Shaping a minibinder against a pyridoxamine 5'-phosphate oxidase family protein

The binder covered a surface made largely of loops, with aromatic side chains, prolines and a few charges exposed. The target was a pyridoxamine 5'-phosphate oxidase family protein from the Terrabacteria group, possibly a single domain of it, and the binder was a helical chain of 69 residues.

Target sequence: MTDRIKPEDMKKFETSYKIGLVATRGKSGDPHISLLTTIMAKSNTEMMFGKFIVGESKDNLLCDPKAGFLIMSLEKEFWTGKMVYTHVLTNGEDYDLYNRQPIYRYNSYLGIDSVYYFDLFGISDRRKLDMAGIVANSLRIMLVRGRYKQSRSQGAMKPWALKLMKKMDTLAFLSYVDKDGYPLIIPCIQLQAADSDTLVLSNAPYKAELSEIPVGERVAVFGANLKFESVLLKGMFSGFKGGIATVKIDRVYNSMPPKHGYIFEATT

Starting binder: SLLEELEKEGKKVVKSGSDEAFKKYVSRVMGIMKKLQEQGLYDEEMRKLSRILMEVFYEFGIKKEELAQ

Co-folded model of the target and the binder:
């Protein structure tokens, strides 16, 4: 990672169509992923995003300002990075920039409520999404996931979420908190549900990044499709055995309207 | 059905480009969703309503951007 955005990449971080994800960490230590397509570069060393309503990610930033991000273009290029929250504004030039654009003006609550600011700590080079690796590993997981069905279930994922996470064309992203306390985001599109409480993933593509996840680590998995369905799943990462790992889900979070919040939490 | 009605009305709102029609529609759908959430009813119904509302947000933004050109 470098500490500056390359000049040739700055245009990719403008307010155009893209996938934007921000990961934060709360008091529990669990990573949390939010879909925030308003994320952009303010300068080659500063990031910002506009937010419509308050959710867990704001509370997390007040608790721990270390954040991660992933930006993916429609051309299937992506960047991952680390940033540090500095402040929030509810007015000013950037606030006006967001709110005069119709696509941001006419969303959830008739515009952006606030603009969150970050110092860039590190950003990856531009990477291409490994489509061949994703397809191969998605097929592998589809064939083996039945072996990981549990005999007992708490019903963490309701039928709609389970259906979403079983489809091969669902986008999936995994976050864990690294050694330096940053919630990193890794594309994990091959990941699929085995049952309502269990996710299954291979160690590829992005083997180098996935291999760094400690056994027993708390992870968050964000699943979304292009039909405005999404779910955030939290649980424990098993570690890779024979190139396959599971996540045992114990918390499920809704980021869709009308209100953000947990819709399942396992009892202790 | 109510979901089919709300989906059809959403398309009319987008076509109209009217800020007033948009605000009224959003208020209605959000009101229904909040009532269901308070009652703990029908996570499936809530999700479908959320999807319909998100589609209207997206399409209306595009419509307004086109009208501004």
């Amino acid at each position: 990672m470098t500490d500056r955005i390359k000049p040739e990449d700055m245009k990719k971080f403008e307010t155009s169509y893209k996938i934007g994800l921000v990961a934060t960490r709360g008091k529990s230590g669990d990573p949390h992923i939010s879909l925030l397509t308003t994320i952009m570069a303010k300068s080659n060393t500063e990031m910002m995003f506009g937010k419509f309503i308050v959710g867990e990610s704001k509370d997390n930033l007040l608790c721990d300002p270390k954040a991660g991000f992933l930006i993916m273009s429609l051309e299937k290029e992506f960047w991952t990075g680390k940033m540090v929250y500095t402040h929030v504004l509810t007015n000013g030039e950037d606030y006006d920039l967001y709110n005069r654009q119709p696509i941001y003006r006419y969303n959830s609550y008739l515009g952006i409520d606030s603009v969150y600011y970050f110092d860039l700590f590190g950003i990856s080079d531009r990477r291409k999404l490994d489509m061949a690796g994703i397809v191969a590993n998605s097929l592998r997981i589809m064939l083996v996931r039945g072996r990981y069905k549990q005999s007992r279930s708490q019903g963490a994922m309701k039928p709609w979420a389970l259906k979403l996470m079983k489809k091969m064309d669902t986008l999936a992203f995994l976050s864990y908190v690294d050694k330096d306390g940053y919630p990193l985001i890794i594309p994990c599109i091959q990941l699929q549900a085995a049952d309502s409480d269990t996710l299954v993933l291979s160690n590829a593509p992005y083997k180098a990044e996935l291999s760094e996840i400690p056994v027993g680590e708390r992870v968050a998995v964000f699943g979304a499709n292009l039909k405005f369905e999404s779910v955030l799943l939290k649980g424990m990462f098993s570690g890779f055995k024979g190139g396959i790992a599971t996540v045992k889900i114990d918390r499920v979070y809704n980021s869709m309207p009308p209100k953000h919040g947990y819709i399942f939490e396992a009892t202790t | 059905s109510l979901l089919e009605e709300l989906e059809k009305e959403g398309k009319k709102v987008v076509k109209s480009g009217s800020d007033e029609a948009f605000k009224k529609y959003v208020s209605r759908v959000m009101g229904i969703m909040k009532k269901l959430q308070e009652q703990g009813l029908y996570d499936e119904e809530m999700r479908k309503l959320s999807r319909i509302l998100m589609e209207v947000f997206y399409e209306f933004g595009i419509k307004k951007e086109e009208l501004a050109q």

The binder's second helix lay against the target's Tyr106, Leu110 and Pro258, and its third ran from Trp160 past Phe228 to Pro102. Each candidate added substitutions to the best design so far and was compared with it. All structures and outcomes here were computed by a model, and none was measured.

The first candidate combined Glu44Gln and Arg51Met in the third helix. Glu44 had grazed the target's Trp160, while Arg51 lay against Lys227 and formed a salt bridge with Glu229. Predicted binding was about the same. Gln44 stayed peripheral and Met51 touched both of arginine's neighbours, so that salt bridge seemed dispensable.

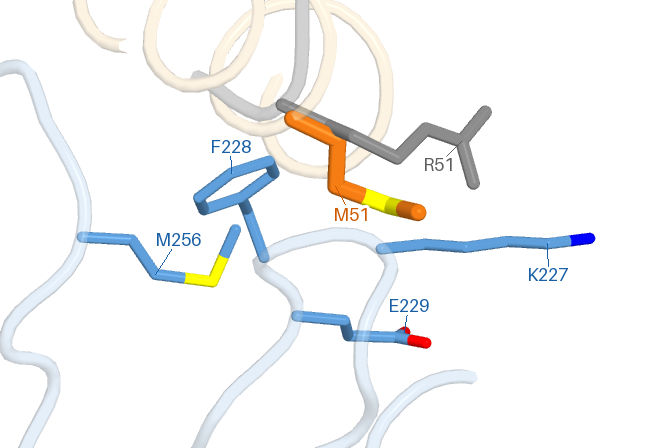
Arg51Met near the target's Lys227 and Glu229, with the old side chain gray, the new one orange and target residues blue. Each close-up shows one of several predicted models, with close polar atoms joined by dashes; the discussion ignores those that don't recur across predictions.

Next came Met33Phe and Glu65Ser. Met33, in the second helix, had rested on the target's Pro257 and Pro258, and Glu65, in the third, on Pro102. The candidate came out level in the prediction. Phe33 covered the same prolines, but the binder's Met30 lost Pro258 and Ser65 hardly reached the target.

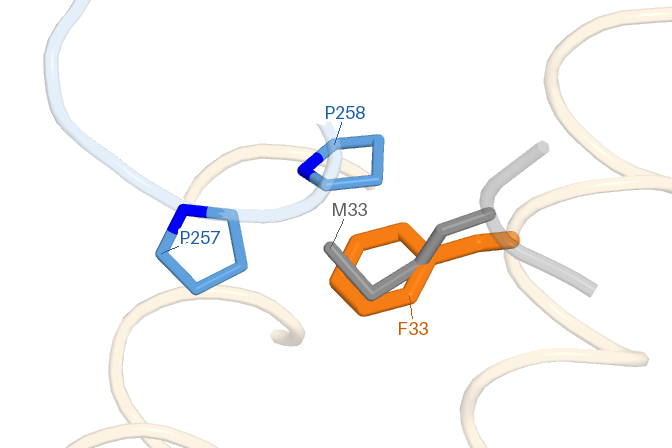
Met33Phe beside the target's Pro257 and Pro258.

Leu53Met and Glu55Ala changed a residue that brushed the target's Pro257 and one that leaned on Phe228. By the model, binding was about as likely as before. Both replacements kept those contacts, suggesting that position 55 needed neither length nor charge.

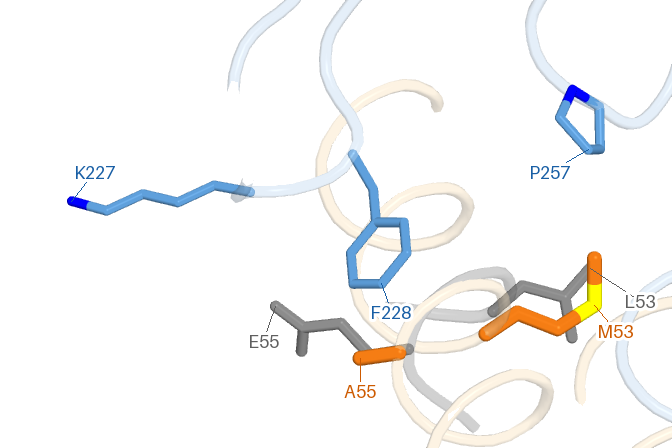
Glu55Ala and Leu53Met near the target's Phe228 and Pro257.

Asp19Phe and Glu44Tyr put rings where Asp19, in the second helix, had hydrogen-bonded to the target's Tyr106 and Glu44 had skimmed Trp160. Predicted binding was weaker, and the model could not place the binder reliably. Phenylalanine could not supply that hydrogen bond, a plausible cause, though Tyr44 may have contributed.

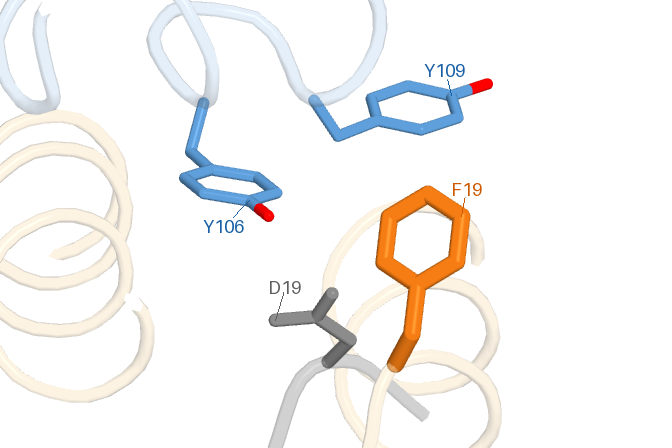
Asp19Phe near the target's Tyr106 and Tyr109.

Arg47Met was paired with Lys64Asp, both in the third helix. Arg47 had touched the target's Trp160 and Met256 and formed a salt bridge with Glu229, while Lys64 lay along Tyr106. This candidate came out behind in the prediction, with no dependable arrangement. A short carboxylate may have been a poor partner for the tyrosine ring, but the two effects could not be separated.

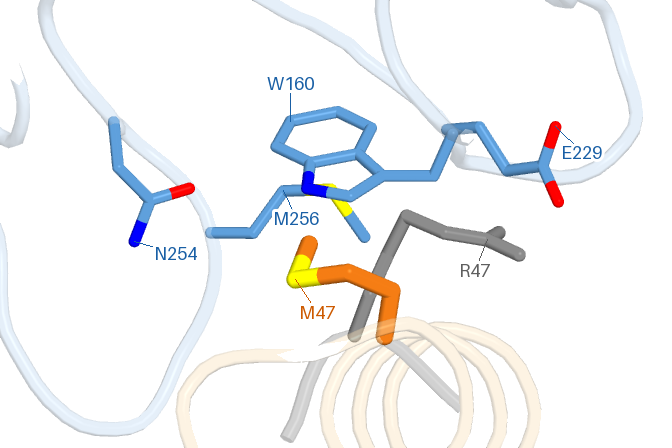
Arg47Met among the target's Trp160, Glu229 and Met256.

Another candidate carried Phe22Ser, Glu44Arg and Glu55Gln. Phe22, in the second helix, had nestled against the target's Tyr106 and Leu110, Glu44 was barely in reach of Trp160, and Glu55 met Phe228. It was less likely to bind, by the model, and its position was uncertain. Losing the ring from a hydrophobic patch was the likeliest explanation.

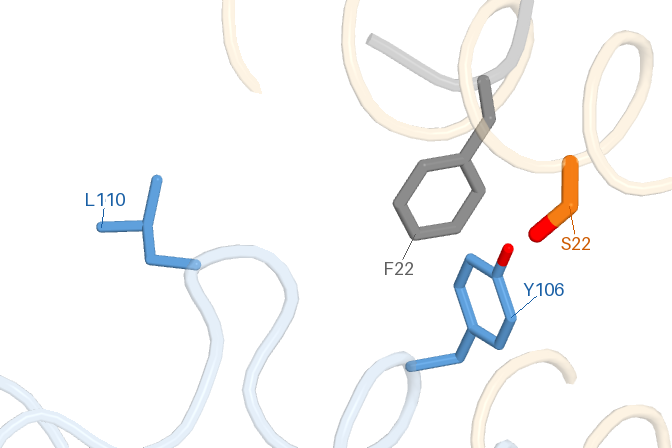
Phe22Ser beside the target's Tyr106 and Leu110.

Met46Tyr and Met54Gln replaced third-helix methionines, the former touching the target's Pro258 and the latter Phe228 and Pro257. Predicted binding was much stronger, and this became the best design so far. Tyr46 lay against Asn254 and Met256, hydrogen-bonding to Asn254 and the backbone of Met256 and Pro257, while Gln54 bonded to the backbone of Phe228. The binder's Gln37 and Tyr42 gained hydrogen bonds to Lys259 and Trp160, although Ser50 lost its bond to Pro257. Loops leave backbone groups exposed, and satisfying them probably helped.

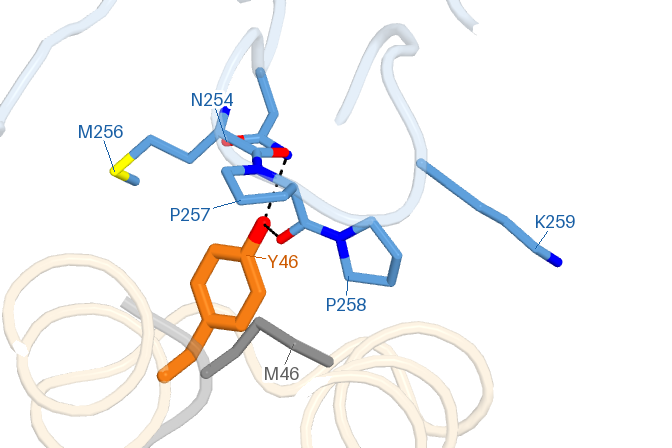
Met46Tyr along the target's Asn254, Met256 and Pro257.

On that design came Phe22Arg, Tyr42His and Phe57Leu. Phe22 had covered the target's Tyr106 and Leu110, and Phe57, in the third helix, Asn107 and Ser108. Tyr42, in a binder loop, had touched Asn254 and Ile263 and bonded through its backbone to Trp160. The candidate fell far behind in the prediction, with no trustworthy complex. Disturbing three separate patches may have been too much, and no single substitution could be blamed.

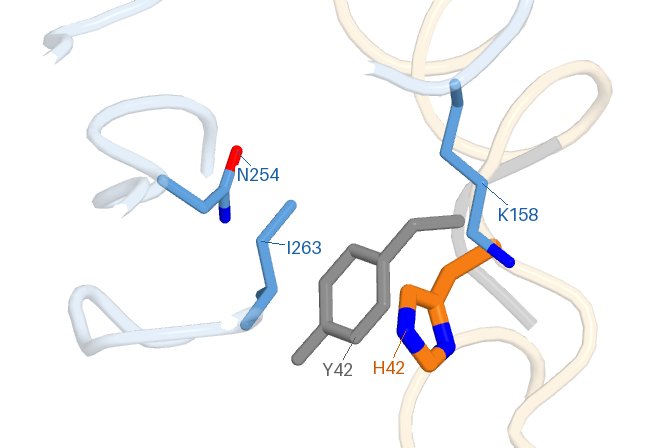
Tyr42His, overlaid on the earlier design's pose, near the target's Lys158, Asn254 and Ile263.

Ser50Asn, Phe57Gln and Gly61Ala all fell in the third helix. Ser50 had touched the target's Met256, Phe57 had lain over Asn107 and Ser108, and Gly61 had scarcely reached Pro102, Ile103 and Tyr106. The model rated this candidate far more likely to bind, and all three were kept. Asn50 hydrogen-bonded to the backbone of Phe228, as Gln54 stopped doing so. Gln57 bonded to the side chain and backbone of Ser108, and Ala61 settled against Pro102 and Ile103. Amides plausibly suited the polar loops, while alanine filled a gap and favors helix formation more than glycine does.

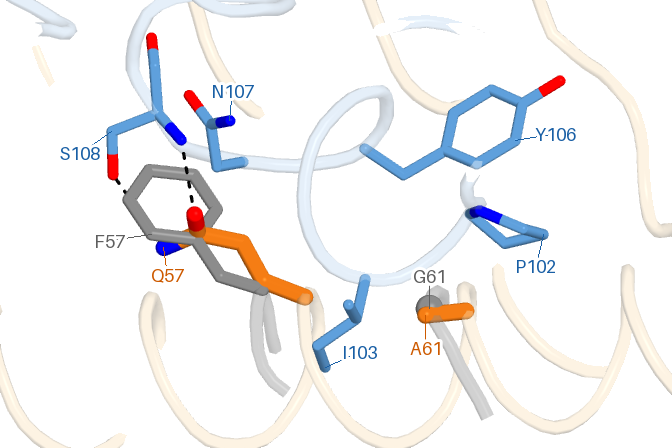
Phe57Gln and Gly61Ala facing the target's Pro102, Ile103, Asn107 and Ser108.

Arg47Val and Lys64Gln followed. Arg47 still touched the target's Trp160 and paired with Glu229, and Lys64 rested on Pro102 and Tyr106. The candidate came out ahead in the prediction and became the best design so far. Both new residues kept those neighbours, without the salt bridge, and the binder's Tyr46 regained a hydrogen bond to Asn254 that had lapsed in the previous step. Compact valine may have let the helix seat better than long arginine or methionine did.

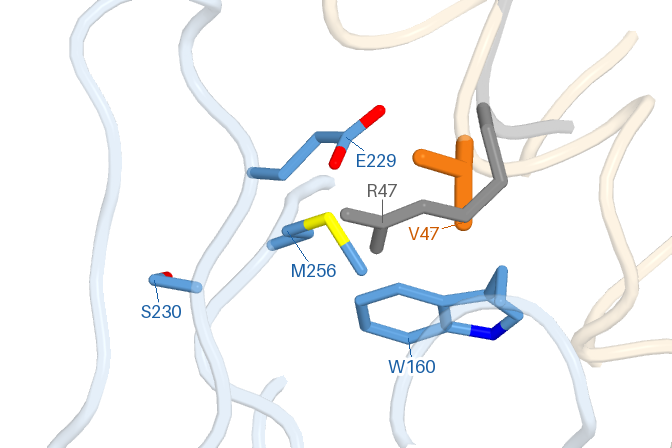
Arg47Val beside the target's Trp160 and Glu229.

Lys34Glu reversed a second-helix charge next to the target's Pro258, and Gln64Lys restored lysine where glutamine touched Pro102 and Tyr106. Predicted binding hardly moved. Glu34 gained a salt bridge with Lys259, perhaps worth little so near water. Lys64 kept the same contacts, hinting that valine had mattered more in the preceding gain.

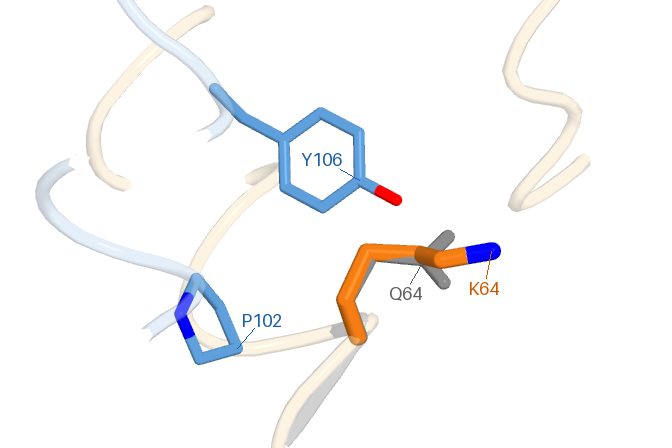
Gln64Lys against the target's Pro102 and Tyr106.

Asp19Glu and Phe60Ile altered two neighbours of the target's Tyr106, the aspartate hydrogen-bonded to it and the third-helix phenylalanine pressed against it. The prediction was essentially a tie. Both replacements still touched Tyr106, and Glu19 traded the hydrogen bond for a salt bridge with Arg105, which may have compensated.

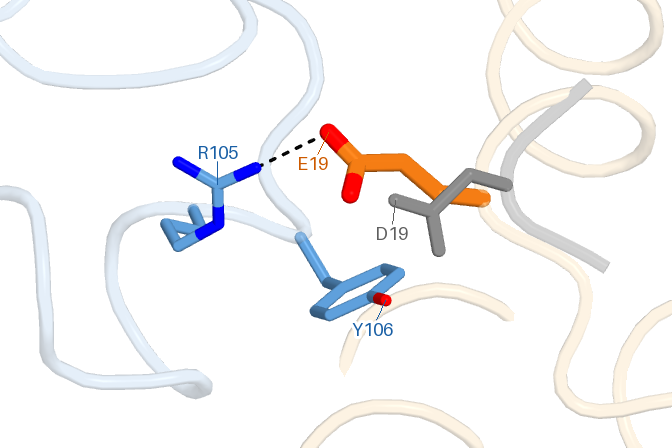
Asp19Glu near the target's Arg105 and Tyr106.

Phe22His came with Gln64Lys, changing the ring on the target's Tyr106 and Leu110 and the amide on Pro102 and Tyr106. This candidate was about equally likely to bind, by the model. Lys64 held its contacts, while His22 gave up Leu110 but lay against Tyr106 and bonded to its backbone. Since the serine and arginine candidates had fared poorly, a flat ring seemed useful here.

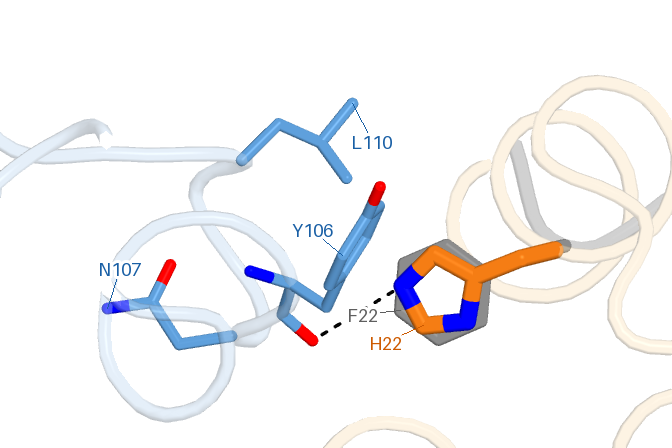
Phe22His among the target's Tyr106, Asn107 and Leu110.

Lys23Trp and Tyr46Gln were tried together. Lys23, in the second helix, had touched the target's Leu110, and Tyr46 had been bonded into the Asn254 to Pro257 stretch. Predicted binding was much weaker. Gln46 only grazed Pro257 and Pro258, leaving tyrosine's role unfilled. Trp23 reached Tyr106 and Leu110, but the binder's Phe22 lost Leu110 and Met30 lost Tyr109, so crowding may also have hurt.

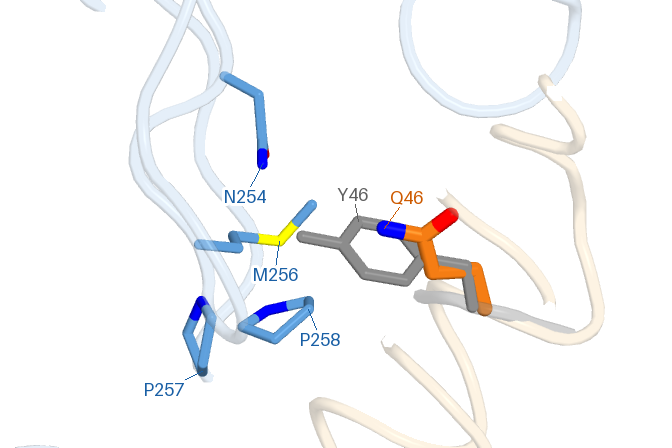
Tyr46Gln near the target's Asn254, Met256, Pro257 and Pro258.

Asp43Trp and Asn50Tyr replaced a loop residue salt-bridged to the target's Lys158 and the amide that bonded to Phe228's backbone and touched Met256. The candidate ended far behind in the prediction. Trp43 spread over Lys158, Asn254 and Ile263, and Tyr50 over Phe228, Met256 and Pro257, but both polar links vanished. The binder's Tyr42 lost its hold on Trp160, Asn254 and Ile263, apparently displaced by the added bulk.

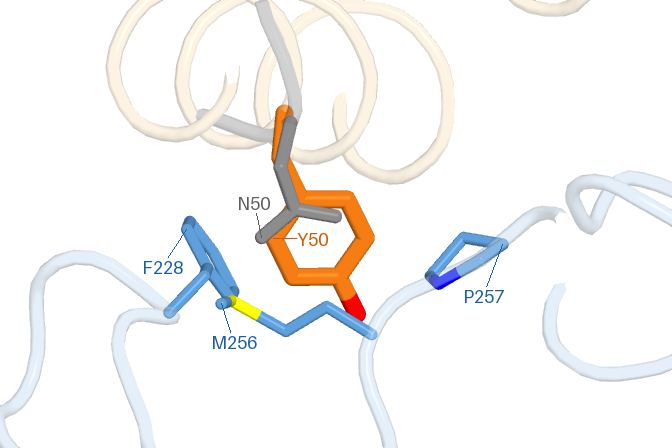
Asn50Tyr among the target's Phe228, Met256 and Pro257.

Tyr46Met, Gln54Met and Gln64Lys restored three starting residues. Tyr46 had engaged the target's Asn254, Met256 and Pro257, Gln54 had touched Phe228, and Gln64 had met Pro102 and Tyr106. Predicted binding was roughly unchanged. Met46 lay on Met256, Met54 on Phe228 and Pro257, and Lys64 kept its partners. The binder's Gln37 now bonded to the backbone of Met256 and Pro257, possibly standing in for tyrosine, although the contacts did not fully explain why undoing a large gain cost nothing.

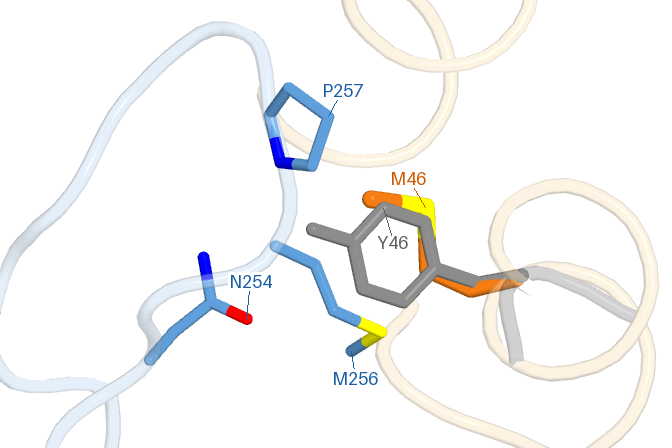
Tyr46Met beside the target's Asn254, Met256 and Pro257.

Met33Lys, Tyr46Asp and Gln64Lys changed the methionine on the target's Pro257, the tyrosine along Asn254 to Pro257, and the glutamine on Pro102 and Tyr106. The model judged binding less likely. Lys33 bonded to Pro257's backbone and Lys64 kept its contacts, but Asp46 hardly reached Met256, and the binder's Gln57 lost its bond to Ser108's backbone. Gln37 made the same new bonds as before, so the missing hydrophobic bulk at position 46 was a likely cause.

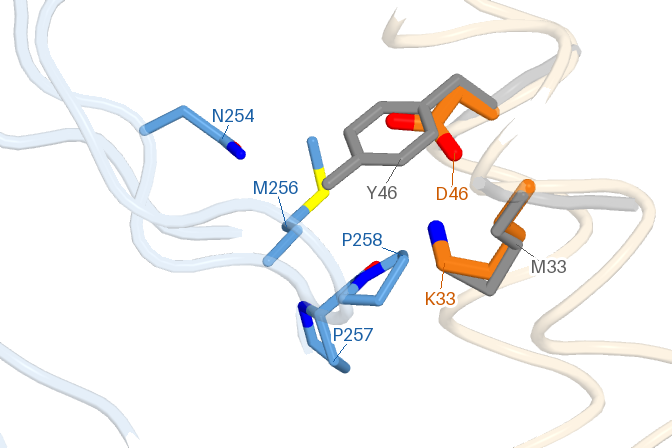
Tyr46Asp and Met33Lys around the target's Met256, Pro257 and Pro258.

The best design overall carried Met46Tyr, Arg47Val, Ser50Asn, Met54Gln, Phe57Gln, Gly61Ala and Lys64Gln. It stood far ahead of the start in the prediction, with a confidently modelled interface.

Final binder: SLLEELEKEGKKVVKSGSDEAFKKYVSRVMGIMKKLQEQGLYDEEYVKLNRILQEVQYEFAIKQEELAQ

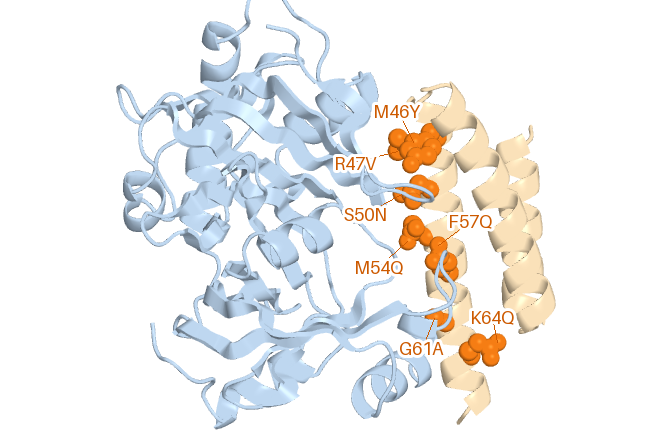
The whole final complex, with the target pale blue, the binder pale orange and side chains that differ from the start as orange spheres.

The predictions favored hydrophobic packing joined to hydrogen bonds with the target's loops. On the binder, that meant tyrosine or methionine at 46 against the target's Met256, compact valine at 47 by Trp160, amides at 50 and 57 for Phe228's backbone and Ser108, and alanine at 61 against Pro102 and Ile103. The target's Tyr106 was best served by a ring at binder position 22 and an acid at 19, while position 54 accepted glutamine or methionine, and 64 glutamine or lysine.

The predictions argued against glutamine or aspartate at binder position 46, disturbing Tyr42, and bulky rings at 19, 23, 43 or 50, although each was tested only alongside other substitutions. Extra salt bridges at the rim brought no predicted gain.